# Changing an antibody's contacts with a CASTOR ACT domain

A proline, set between a glycine and a leucine, marks a loop on the surface of a CASTOR ACT domain-containing protein from Gammaproteobacteria. That protein is our target, and the binder is an antibody Fv. All structures and effects described here come from computational prediction of the interface, not from measurement.

Target: MSKQTLQLHSTEFTIHSLDAVHNWLALEVVGPLGFSLTGIMANISGVLAKANISIFAISTYDTDYVLVKKQAINDAIKSLKKDGYNVIGDSL

Starting design: VH: QVQLVQSGAEVKKPGESVKVSCKASGYNFRLYYIHWVRQAPGQGLEWMGWILAYNDDTQYNEKFKGRVTITADKSTSTAYMELSSLRSEDTAVYYCARETPRTHYWGQGTTVTVSS VL: DIQMTQSPSSLSASVGDRVTITCKASQNVDDALAWYQQKPGKAPKLLISSASYLRSGVPSRFSGSGSGTDFTLTISSLQPEDFATYFCQQLYSYPLTFGQGTKVEIK

Modelled complex:
């Protein structure tokens, strides 16, 4: 059985603080799972770190998102699938 | 907003089948899990299974395997739960729920009464 | 299957009381534990996810704690709208299972 399912969003995001970092794509954790998102996010972050892919993680009311630079998204998806994650989305 | 609207109450006899619908709106139906849960009168909740409409993947509680079928119609954004070979102990309120890791969105429930 | 056992099965309390409900899993479920409130004729309402994360719109008098096998839901000062049945649910492994419920009644 695969690990969690991640939804790739097609919308590009810009992360603002004092400056802007452009061209992020979001992977949303959609399930099926318990509510222990901390363990899931730790593993996802580890997989992408091992692949040398920078991330930005966001917690929301509904779930967590992992943002990956657009140029790295295909490598990110490949690494996550290799670790047993199911990645879905309308653009896939 | 996210809304799940279920079909109306059903009265059935033992041995029959029931098929409950759950029409979703306010989100991309094919990309999220729908769970089915039931609650017998005066009792707790019992998880029946889930479906992911993206690929029609399902998982069932083994207690119901062989009697429960969960399906999805992407064109109408509707999930279905069919329970066959009904018994009096299947009398319950049946709920669909769209699950996210931190939030559940529940249908209003469908009462199924099984009596002779 | 992982069995979830709640204590007590019912309790009577007055407005303003501190109420504690426990939930015990038959084996480790990490923090994959949710608490629900249910009023008669209504769908369950999620109060707490991941053992301790209070959902938006749920009053701060509700809190959850625990991990592993022992979990607690606390209502620090019971209000009239809190008279309901409360359920825990483990989401660690299939089949997903619920506690039998705790009915909180007015004294």
């Amino acid at each position: 059985m695969s690990k969690q399912t991640l939804q790739l969003h097609s919308t590009e995001f810009t992360i603002h603080s004092l400056d802007a970092v452009h061209n992020w794509l979001a992977l949303e954790v959609v399930g099926p799972l318990g509510f222990s998102l901390t363990g899931i996010m730790a593993n996802i972050s580890g997989v992408l770190a091992k692949a040398n892919i920078s991330i930005f993680a966001i917690s929301t009311y509904d779930t967590d998102y992992v943002l990956v630079k657009k140029q790295a998204i295909n490598d990110a998806i490949k690494s996550l699938k290799k670790d047993g994650y199911n990645v879905i989305g309308d653009s896939l | 907003q996210v809304q799940l609207v279920q079909s109306g109450a059903e009265v059935k006899k033992p041995g029959e089948s029931v098929k409950v619908s759950c029409k979703a709106s306010g989100y991309n139906f094919r990309l999220y899990y729908i769970h089915w849960v039931r609650q017998a009168p005066g009792q707790g909740l019992e998880w029946m299974g889930w479906i992911l409409a993206y690929n029609d993947d399902t998982q069932y509680n083994e207690k119901f395997k062989g009697r429960v079928t969960i399906t999805a119609d992407k064109s109408t954004s509707t999930a279905y739960m069919e329970l066959s070979s009904l018994r009096s102990e299947d009398t319950a309120v049946y709920y669909c729920a769209r699950e996210t890791p931190r939030t559940h969105y529940w249908g209003q429930g469908t009462t199924v009464t099984v009596s002779s | 299957d992982i069995q979830m056992t709640q204590s007590p099965s019912s309790l009577s309390a007055s407005v303003g009381d501190r109420v504690t409900i426990t939930c015990k899993a038959s084996q480790n479920v990490d923090d994959a534990l949710a608490w629900y409130q249910q009023k008669p004729g209504k769908a369950p309402k999620l109060l707490i996810s991941s053992a301790s994360y209070l959902r938006s719109g749920v009053p701060s008098r509700f809190s959850g704690s625990g991990s592993g096998t022992d979990f607690t839901l606390t209502i620090s000062s019971l209000q009239p709208e809190d008279f309901a049945t409360y359920f825990c649910q483990q989401l660690y492994s299939y089949p997903l299972t619920f506690g039998q419920g705790t009915k909180v009644e007015i004294k």

Numbering is sequential along each chain. Antibody residues are marked VH or VL, and all others belong to the target. Each candidate is made from, and compared with, the best design so far, called the baseline.

## VH T103->A and VL L91->M

VH T103 packs against the target's Y61 and D62 and hydrogen-bonds to D62, while VL L91 grazes L33 and G34. Basically, the pair leaves predicted binding where it is, so the baseline stays. Alanine loses nearly all contact, while methionine settles against L33. Either both changes matter little or they cancel.

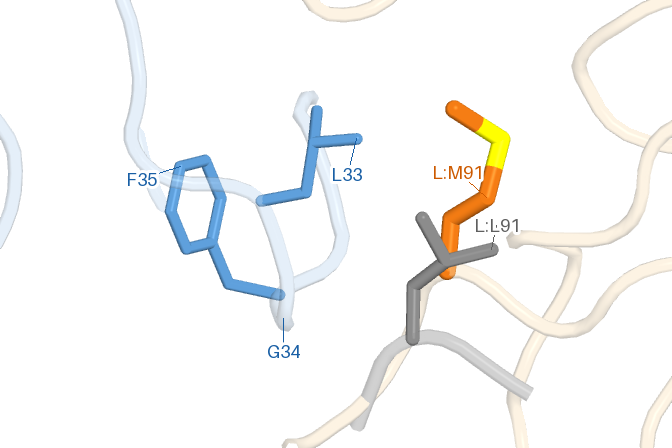
VL L91->M near L33, G34 and F35, with the old side chain gray, the new one orange and target residues blue. Here and below, any dashes link polar atoms that lie close in one sampled model; the text goes by what most predictions agree on, which may be fewer bonds.

## VH Y54->L and VL S50->D

VH Y54 rests on I88, and VL S50 has no consistent contact. When these changes enter the baseline, predicted binding declines, and neither is kept. The model cannot place this candidate confidently, so there are no contacts to tell us which change is responsible.

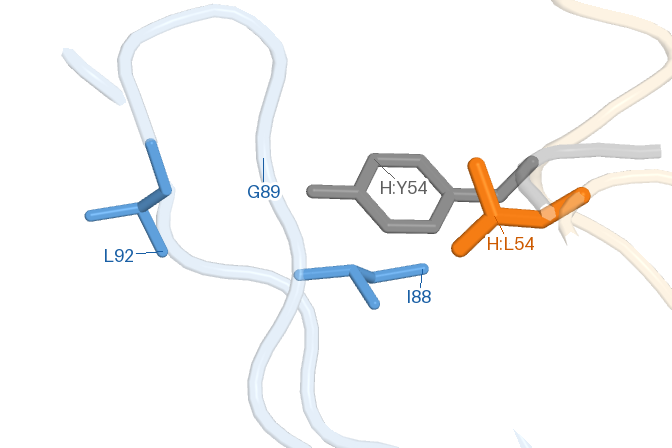
VH Y54->L with target I88, G89 and L92.

## VH Y33->L

VH Y33 hydrogen-bonds to T5 and lies across T5, V30, G31 and P32. With leucine there, predicted binding drops sharply, and the tyrosine stays. No reliable pose emerges. Flat aromatic rings fit well against glycine and proline, and a branched side chain probably cannot cover that surface.

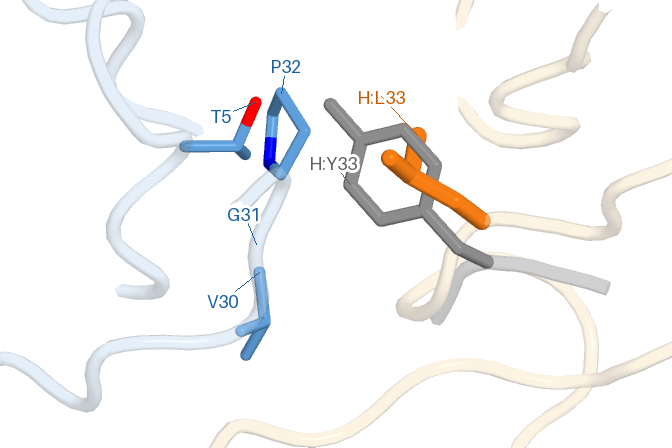
VH Y33->L with target T5, V30, G31 and P32.

## VH N28->K and VH P101->Y

VH N28 hydrogen-bonds to D90, and VH P101 touches V29, V30, L33, L37 and T63. Together, the changes push predicted binding upward and become part of the baseline.

Lysine forms a salt bridge with D90. Tyrosine packs against V29, L33 and L37, reaches I40, and hydrogen-bonds to the P32 backbone. Charge pairing and fuller hydrophobic packing may both help, outweighing some lost contacts around D62 and T63, but we cannot divide the credit.

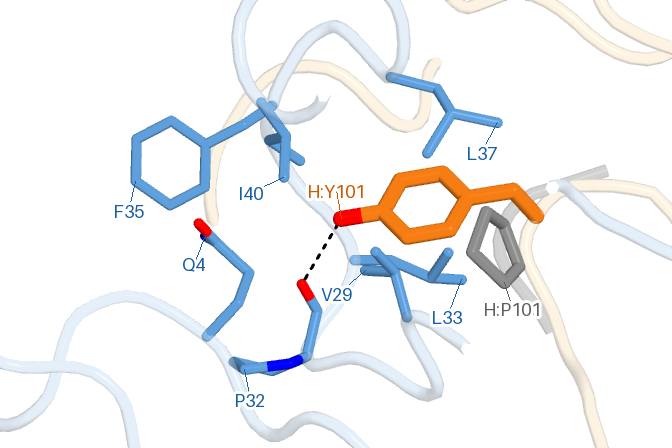
VH P101->Y among target residues including V29, P32, L33, L37 and I40.

## VH E99->M

VH E99 lies against the target's L33. When methionine replaces it, predicted binding improves, and the change carries forward. Methionine touches the same leucine, while nearby hydrogen bonds rearrange. The likely benefit is chemical: burying a carboxylate against a hydrocarbon means stripping away its water, a cost that methionine largely avoids.

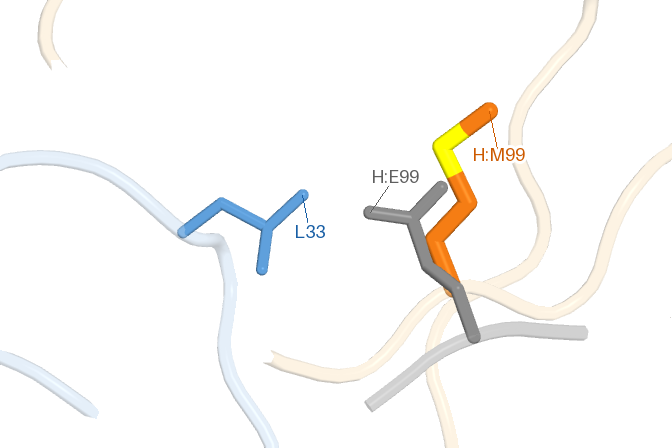
VH E99->M beside target L33.

## VH L31->Q and VH Y33->N

VH L31 packs against Q7, I88 and G89, and VH Y33 covers T5 and V30 through P32. Given these changes, predicted binding drops, and the baseline stands. Glutamine gains hydrogen bonds to Q7 and D90, but asparagine reaches only P32, and VH R30 loses its salt bridge to D90. Losing the ring is a plausible cause, given the earlier leucine result.

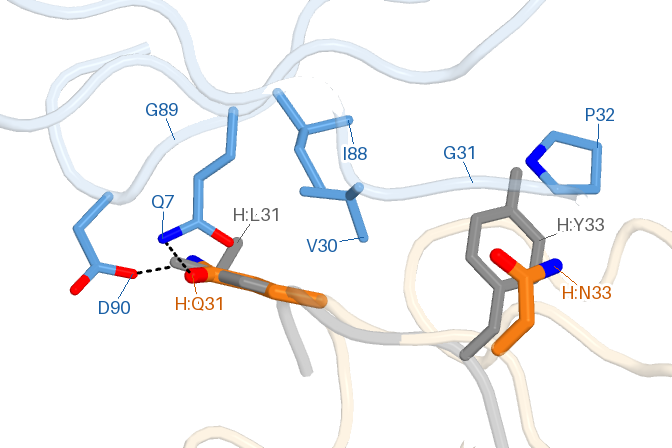
VH L31->Q and VH Y33->N near target Q7, V30 through P32, and I88 through D90.

## VH T100->M and VH T103->D

In the current baseline, VH T100 only brushes V30, L33 and D62, while VH T103 packs against D62. The pair moves predicted binding upward, and both changes are kept.

Methionine packs against V30, D62 and T63, plausibly filling space that threonine leaves open. Aspartate touches Y61 and D62, although an acid beside an acid is no obvious advantage. Neither change is tested alone.

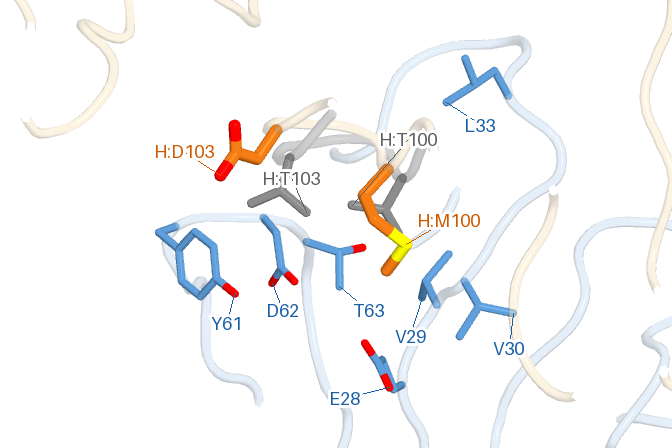
VH T100->M and VH T103->D near target V30, L33 and Y61 through T63.

## VH N55->D

VH N55 makes only glancing contact with N86. When aspartate is introduced, predicted binding holds steady, so the baseline is unchanged. The new side chain is just as loosely engaged, suggesting that this position is too peripheral for the charge to matter.

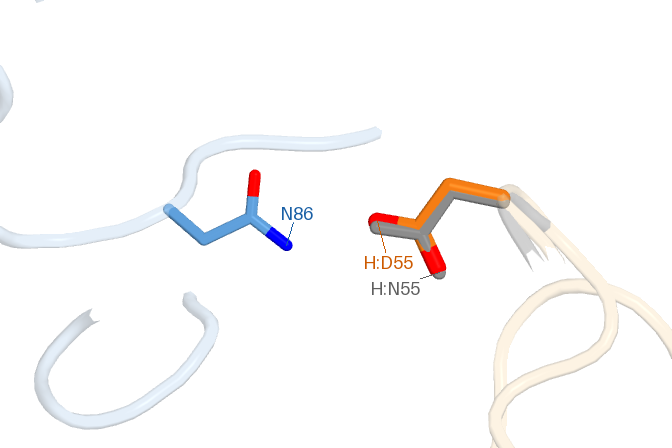
VH N55->D near target N86.

## VH Y32->F and VL D31->S

VH Y32 hydrogen-bonds to Q7 and E28 and packs against E28 and V30; VL D31 grazes S36. With both changes, predicted binding falls, and the candidate is set aside. Phenylalanine preserves the packing but lacks the hydroxyl for those hydrogen bonds. Serine has no stable contact, and neighboring VL D30 lets go of S36. Either loss could contribute.

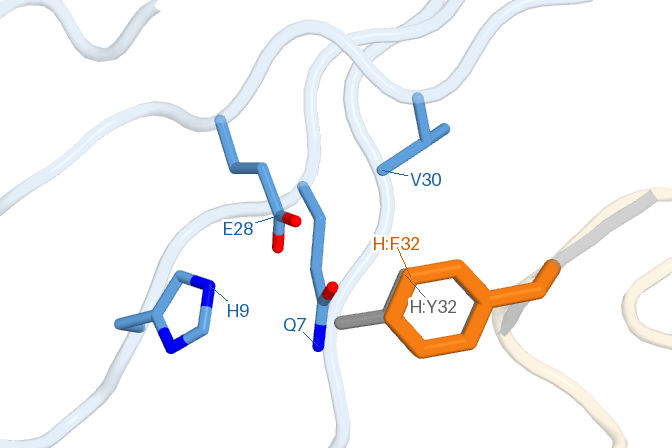
VH Y32->F with target Q7, H9, E28 and V30.

## VL Y53->R

VL Y53 leans on the target's Y61. Basically, arginine makes no difference to predicted binding, and it is not adopted. It keeps the packing and adds a hydrogen bond to the Y61 backbone. An extra hydrogen bond need not help, perhaps because it merely replaces one made with water.

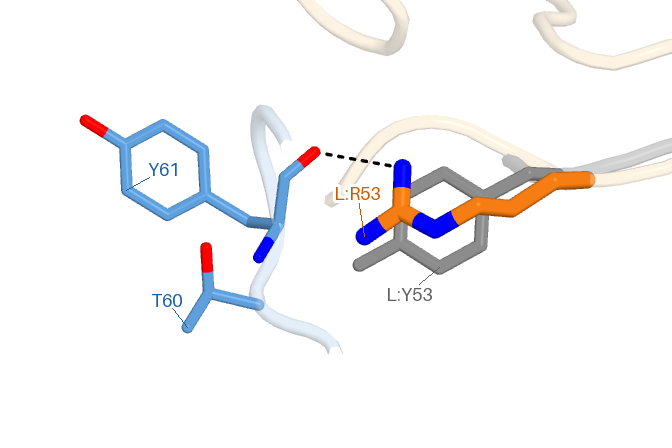
VL Y53->R beside target T60 and Y61.

## VH Y33->F and VL Y53->R

VH Y33 spans T5 and V30 through P32, with a hydrogen bond to T5, and VL Y53 touches Y61. When both are changed, predicted binding holds steady, and the baseline stays. Arginine behaves as before, while phenylalanine loses the hydrogen bond but retains the packing. Since arginine alone is neutral, the ring at VH 33 appears to matter more than its hydroxyl.

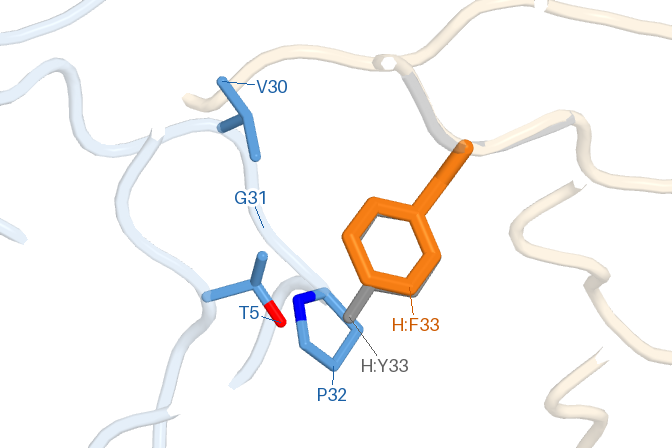
VH Y33->F with target T5, V30, G31 and P32.

## VH Y33->D and VH Y101->W

VH Y33 covers the surface from T5 to P32. VH Y101 sits among V29, P32, L33, L37 and I40 and hydrogen-bonds to the backbone of P32, G34 and D62. Given this pair, predicted binding drops steeply, and both tyrosines stay.

Aspartate touches only P32. Tryptophan packs widely but loses the backbone hydrogen bonds. Removing the VH 33 ring could explain much of the fall, so tryptophan's own effect remains uncertain.

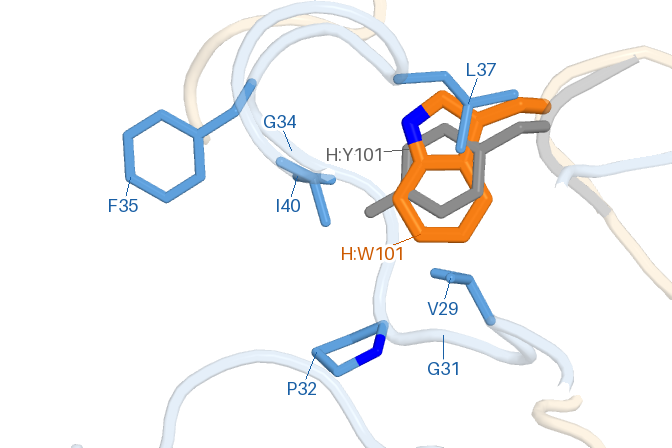
VH Y101->W among target residues including V29, P32, G34, L37 and I40.

## VH H35->L and VH N55->H

VH H35 packs against L33, and VH N55 skims N86. The two changes leave predicted binding about level and are not kept. Leucine only grazes L33, and the new histidine finds no lasting partner. Neither original contact seems essential.

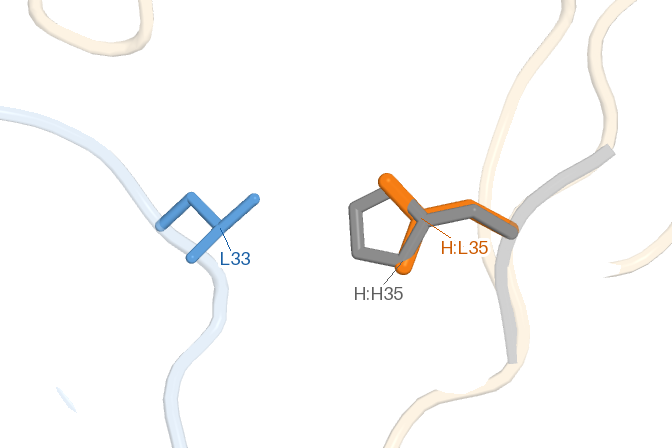
VH H35->L beside target L33.

## VH Y54->N and VL Y92->L

VH Y54 touches I88, while VL Y92 packs against F35 and shares a backbone hydrogen bond with it. When these changes are introduced, predicted binding declines sharply, and the baseline stands.

Asparagine still touches I88. Leucine touches F35 and S36, but the backbone bond disappears, as do those from VH Y101 to G34 and VL D30 to S36. A disturbed fit along this target loop is plausible, though neither change is isolated.

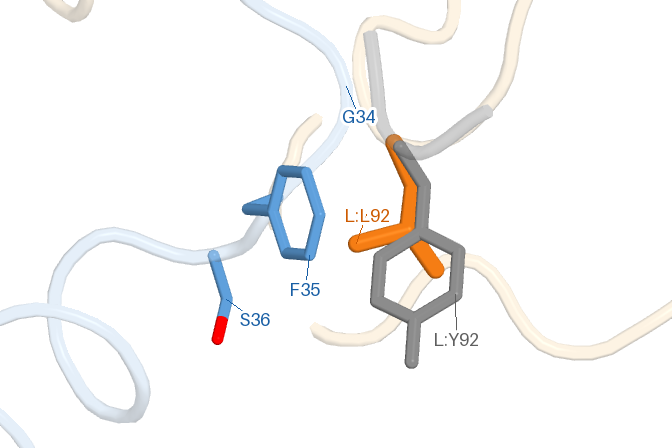
VL Y92->L with target G34, F35 and S36.

## VH Y54->Q and VL L91->F

VH Y54 rests on I88; VL L91 now packs against L33 and makes a backbone hydrogen bond with G34. With glutamine and phenylalanine, predicted binding stays level, so the baseline is retained. Both preserve those contacts. VH 54 therefore seems not to require a ring, which cautions against blaming it alone for the earlier declines.

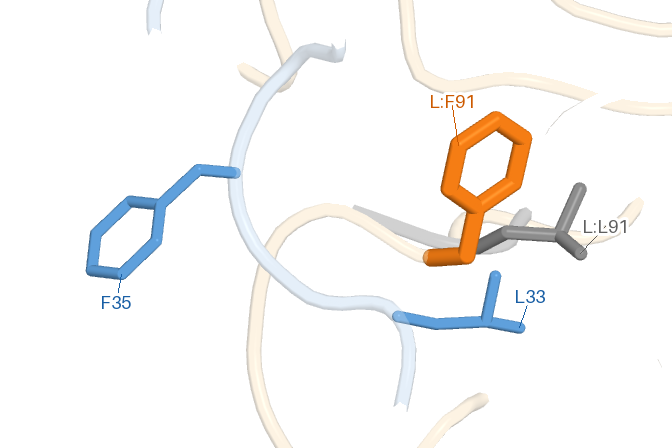
VL L91->F beside target L33 and F35.

## VH R102->P and VL L91->F

VH R102 forms a salt bridge with D64, hydrogen-bonds to the backbone of T60, D62 and T63, and packs against L37, Y61 and D62. VL L91 contacts L33 and G34. This pair pushes predicted binding far downward and is discarded.

No dependable pose is found. Because the previous candidate tolerates VL L91->F, proline is the likelier cause: it removes the charge, the long side chain and the backbone NH, and it constrains the loop.

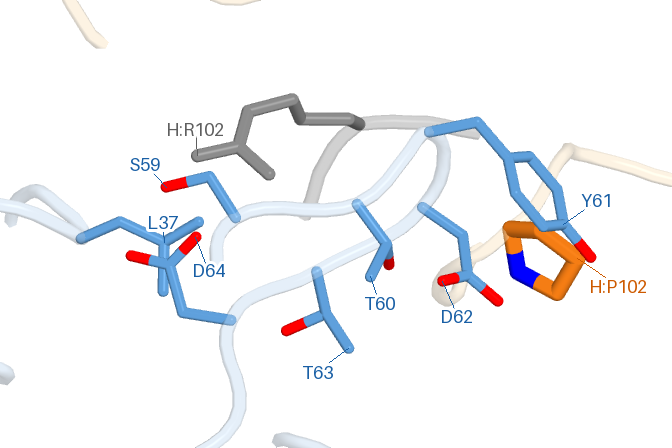
VH R102->P, laid onto the earlier design's pose, with target L37 and S59 through D64.

## VH L52->Y

VH L52 packs against I88. When tyrosine takes its place, predicted binding declines, so leucine stays. The ring contacts T5 instead, while VH L31 loses I88, VH R30 loses its salt bridge to D90, and VH M100 loses V30. The bulkier side chain probably nudges its neighbors out of place.

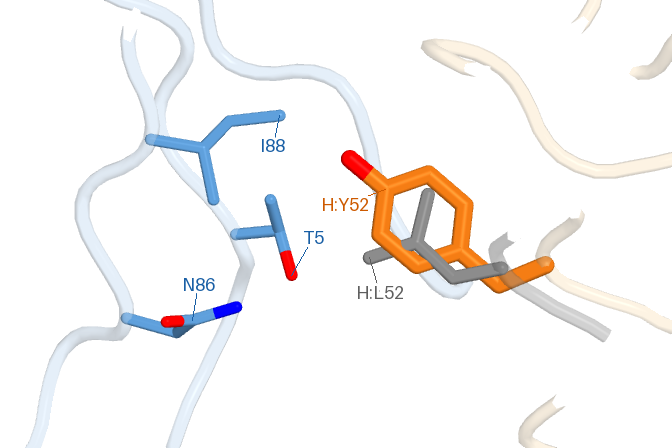
VH L52->Y with target T5, N86 and I88.

## VH Y101->R and VL D30->N

VH Y101 occupies the hydrophobic patch around V29, L33, L37 and I40, and VL D30 touches and hydrogen-bonds to S36. Given these changes, predicted binding drops steeply, and neither is kept.

Arginine gains a salt bridge to D64 but retains only L37 from the patch. Asparagine scarcely reaches S36, and VH H35 and VH M99 lose L33. The salt bridge probably cannot repay the lost packing, though the VL change may contribute.

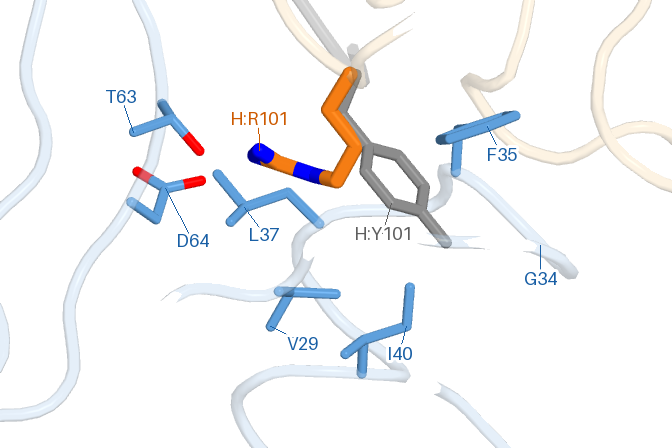
VH Y101->R with target residues including V29, L37, I40 and D64.

## The resulting design

The best design carries VH N28->K, E99->M, T100->M, P101->Y and T103->D, with VL unchanged. Its interface is confidently modelled, and its predicted binding is far better than that of the starting design.

Final design: VH: QVQLVQSGAEVKKPGESVKVSCKASGYKFRLYYIHWVRQAPGQGLEWMGWILAYNDDTQYNEKFKGRVTITADKSTSTAYMELSSLRSEDTAVYYCARMMYRDHYWGQGTTVTVSS VL: DIQMTQSPSSLSASVGDRVTITCKASQNVDDALAWYQQKPGKAPKLLISSASYLRSGVPSRFSGSGSGTDFTLTISSLQPEDFATYFCQQLYSYPLTFGQGTKVEIK

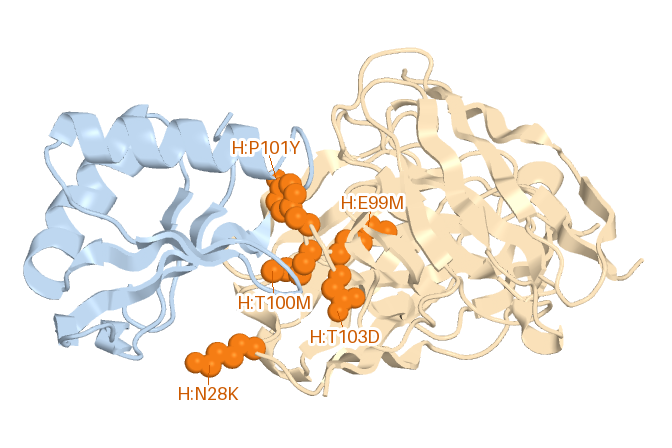
The whole complex, with the target pale blue, the binder pale orange and the changed side chains as orange spheres.

## What this target wants

The predictions favor close packing around the target's V29 to I40 region. That means an aromatic ring at VH 33 over G31 and P32, and methionine rather than glutamate at VH 99 beside L33. Tyrosine at VH 101, reaching L37 and I40, and methionine at VH 100, against V30, also belong to improved candidates, though each arrives with a partner change.

Around that core, the predictions favor positive side chains facing the target's acids: VH R102 at D64, and VH K28 and VH R30 at D90. VH 52 suits leucine better than tyrosine beside I88. On less direct evidence, keep VH Y32 for Q7 and E28, VL Y92 for F35, and VL D30 for S36. VH 55 and VL 53 appear more forgiving.

The modelled results argue against removing the ring at VH 33 or adding bulk at VH 52, and probably against arginine at VH 101 or proline at VH 102. Here, an added hydrogen bond or salt bridge does not appear to make up for lost packing in the core.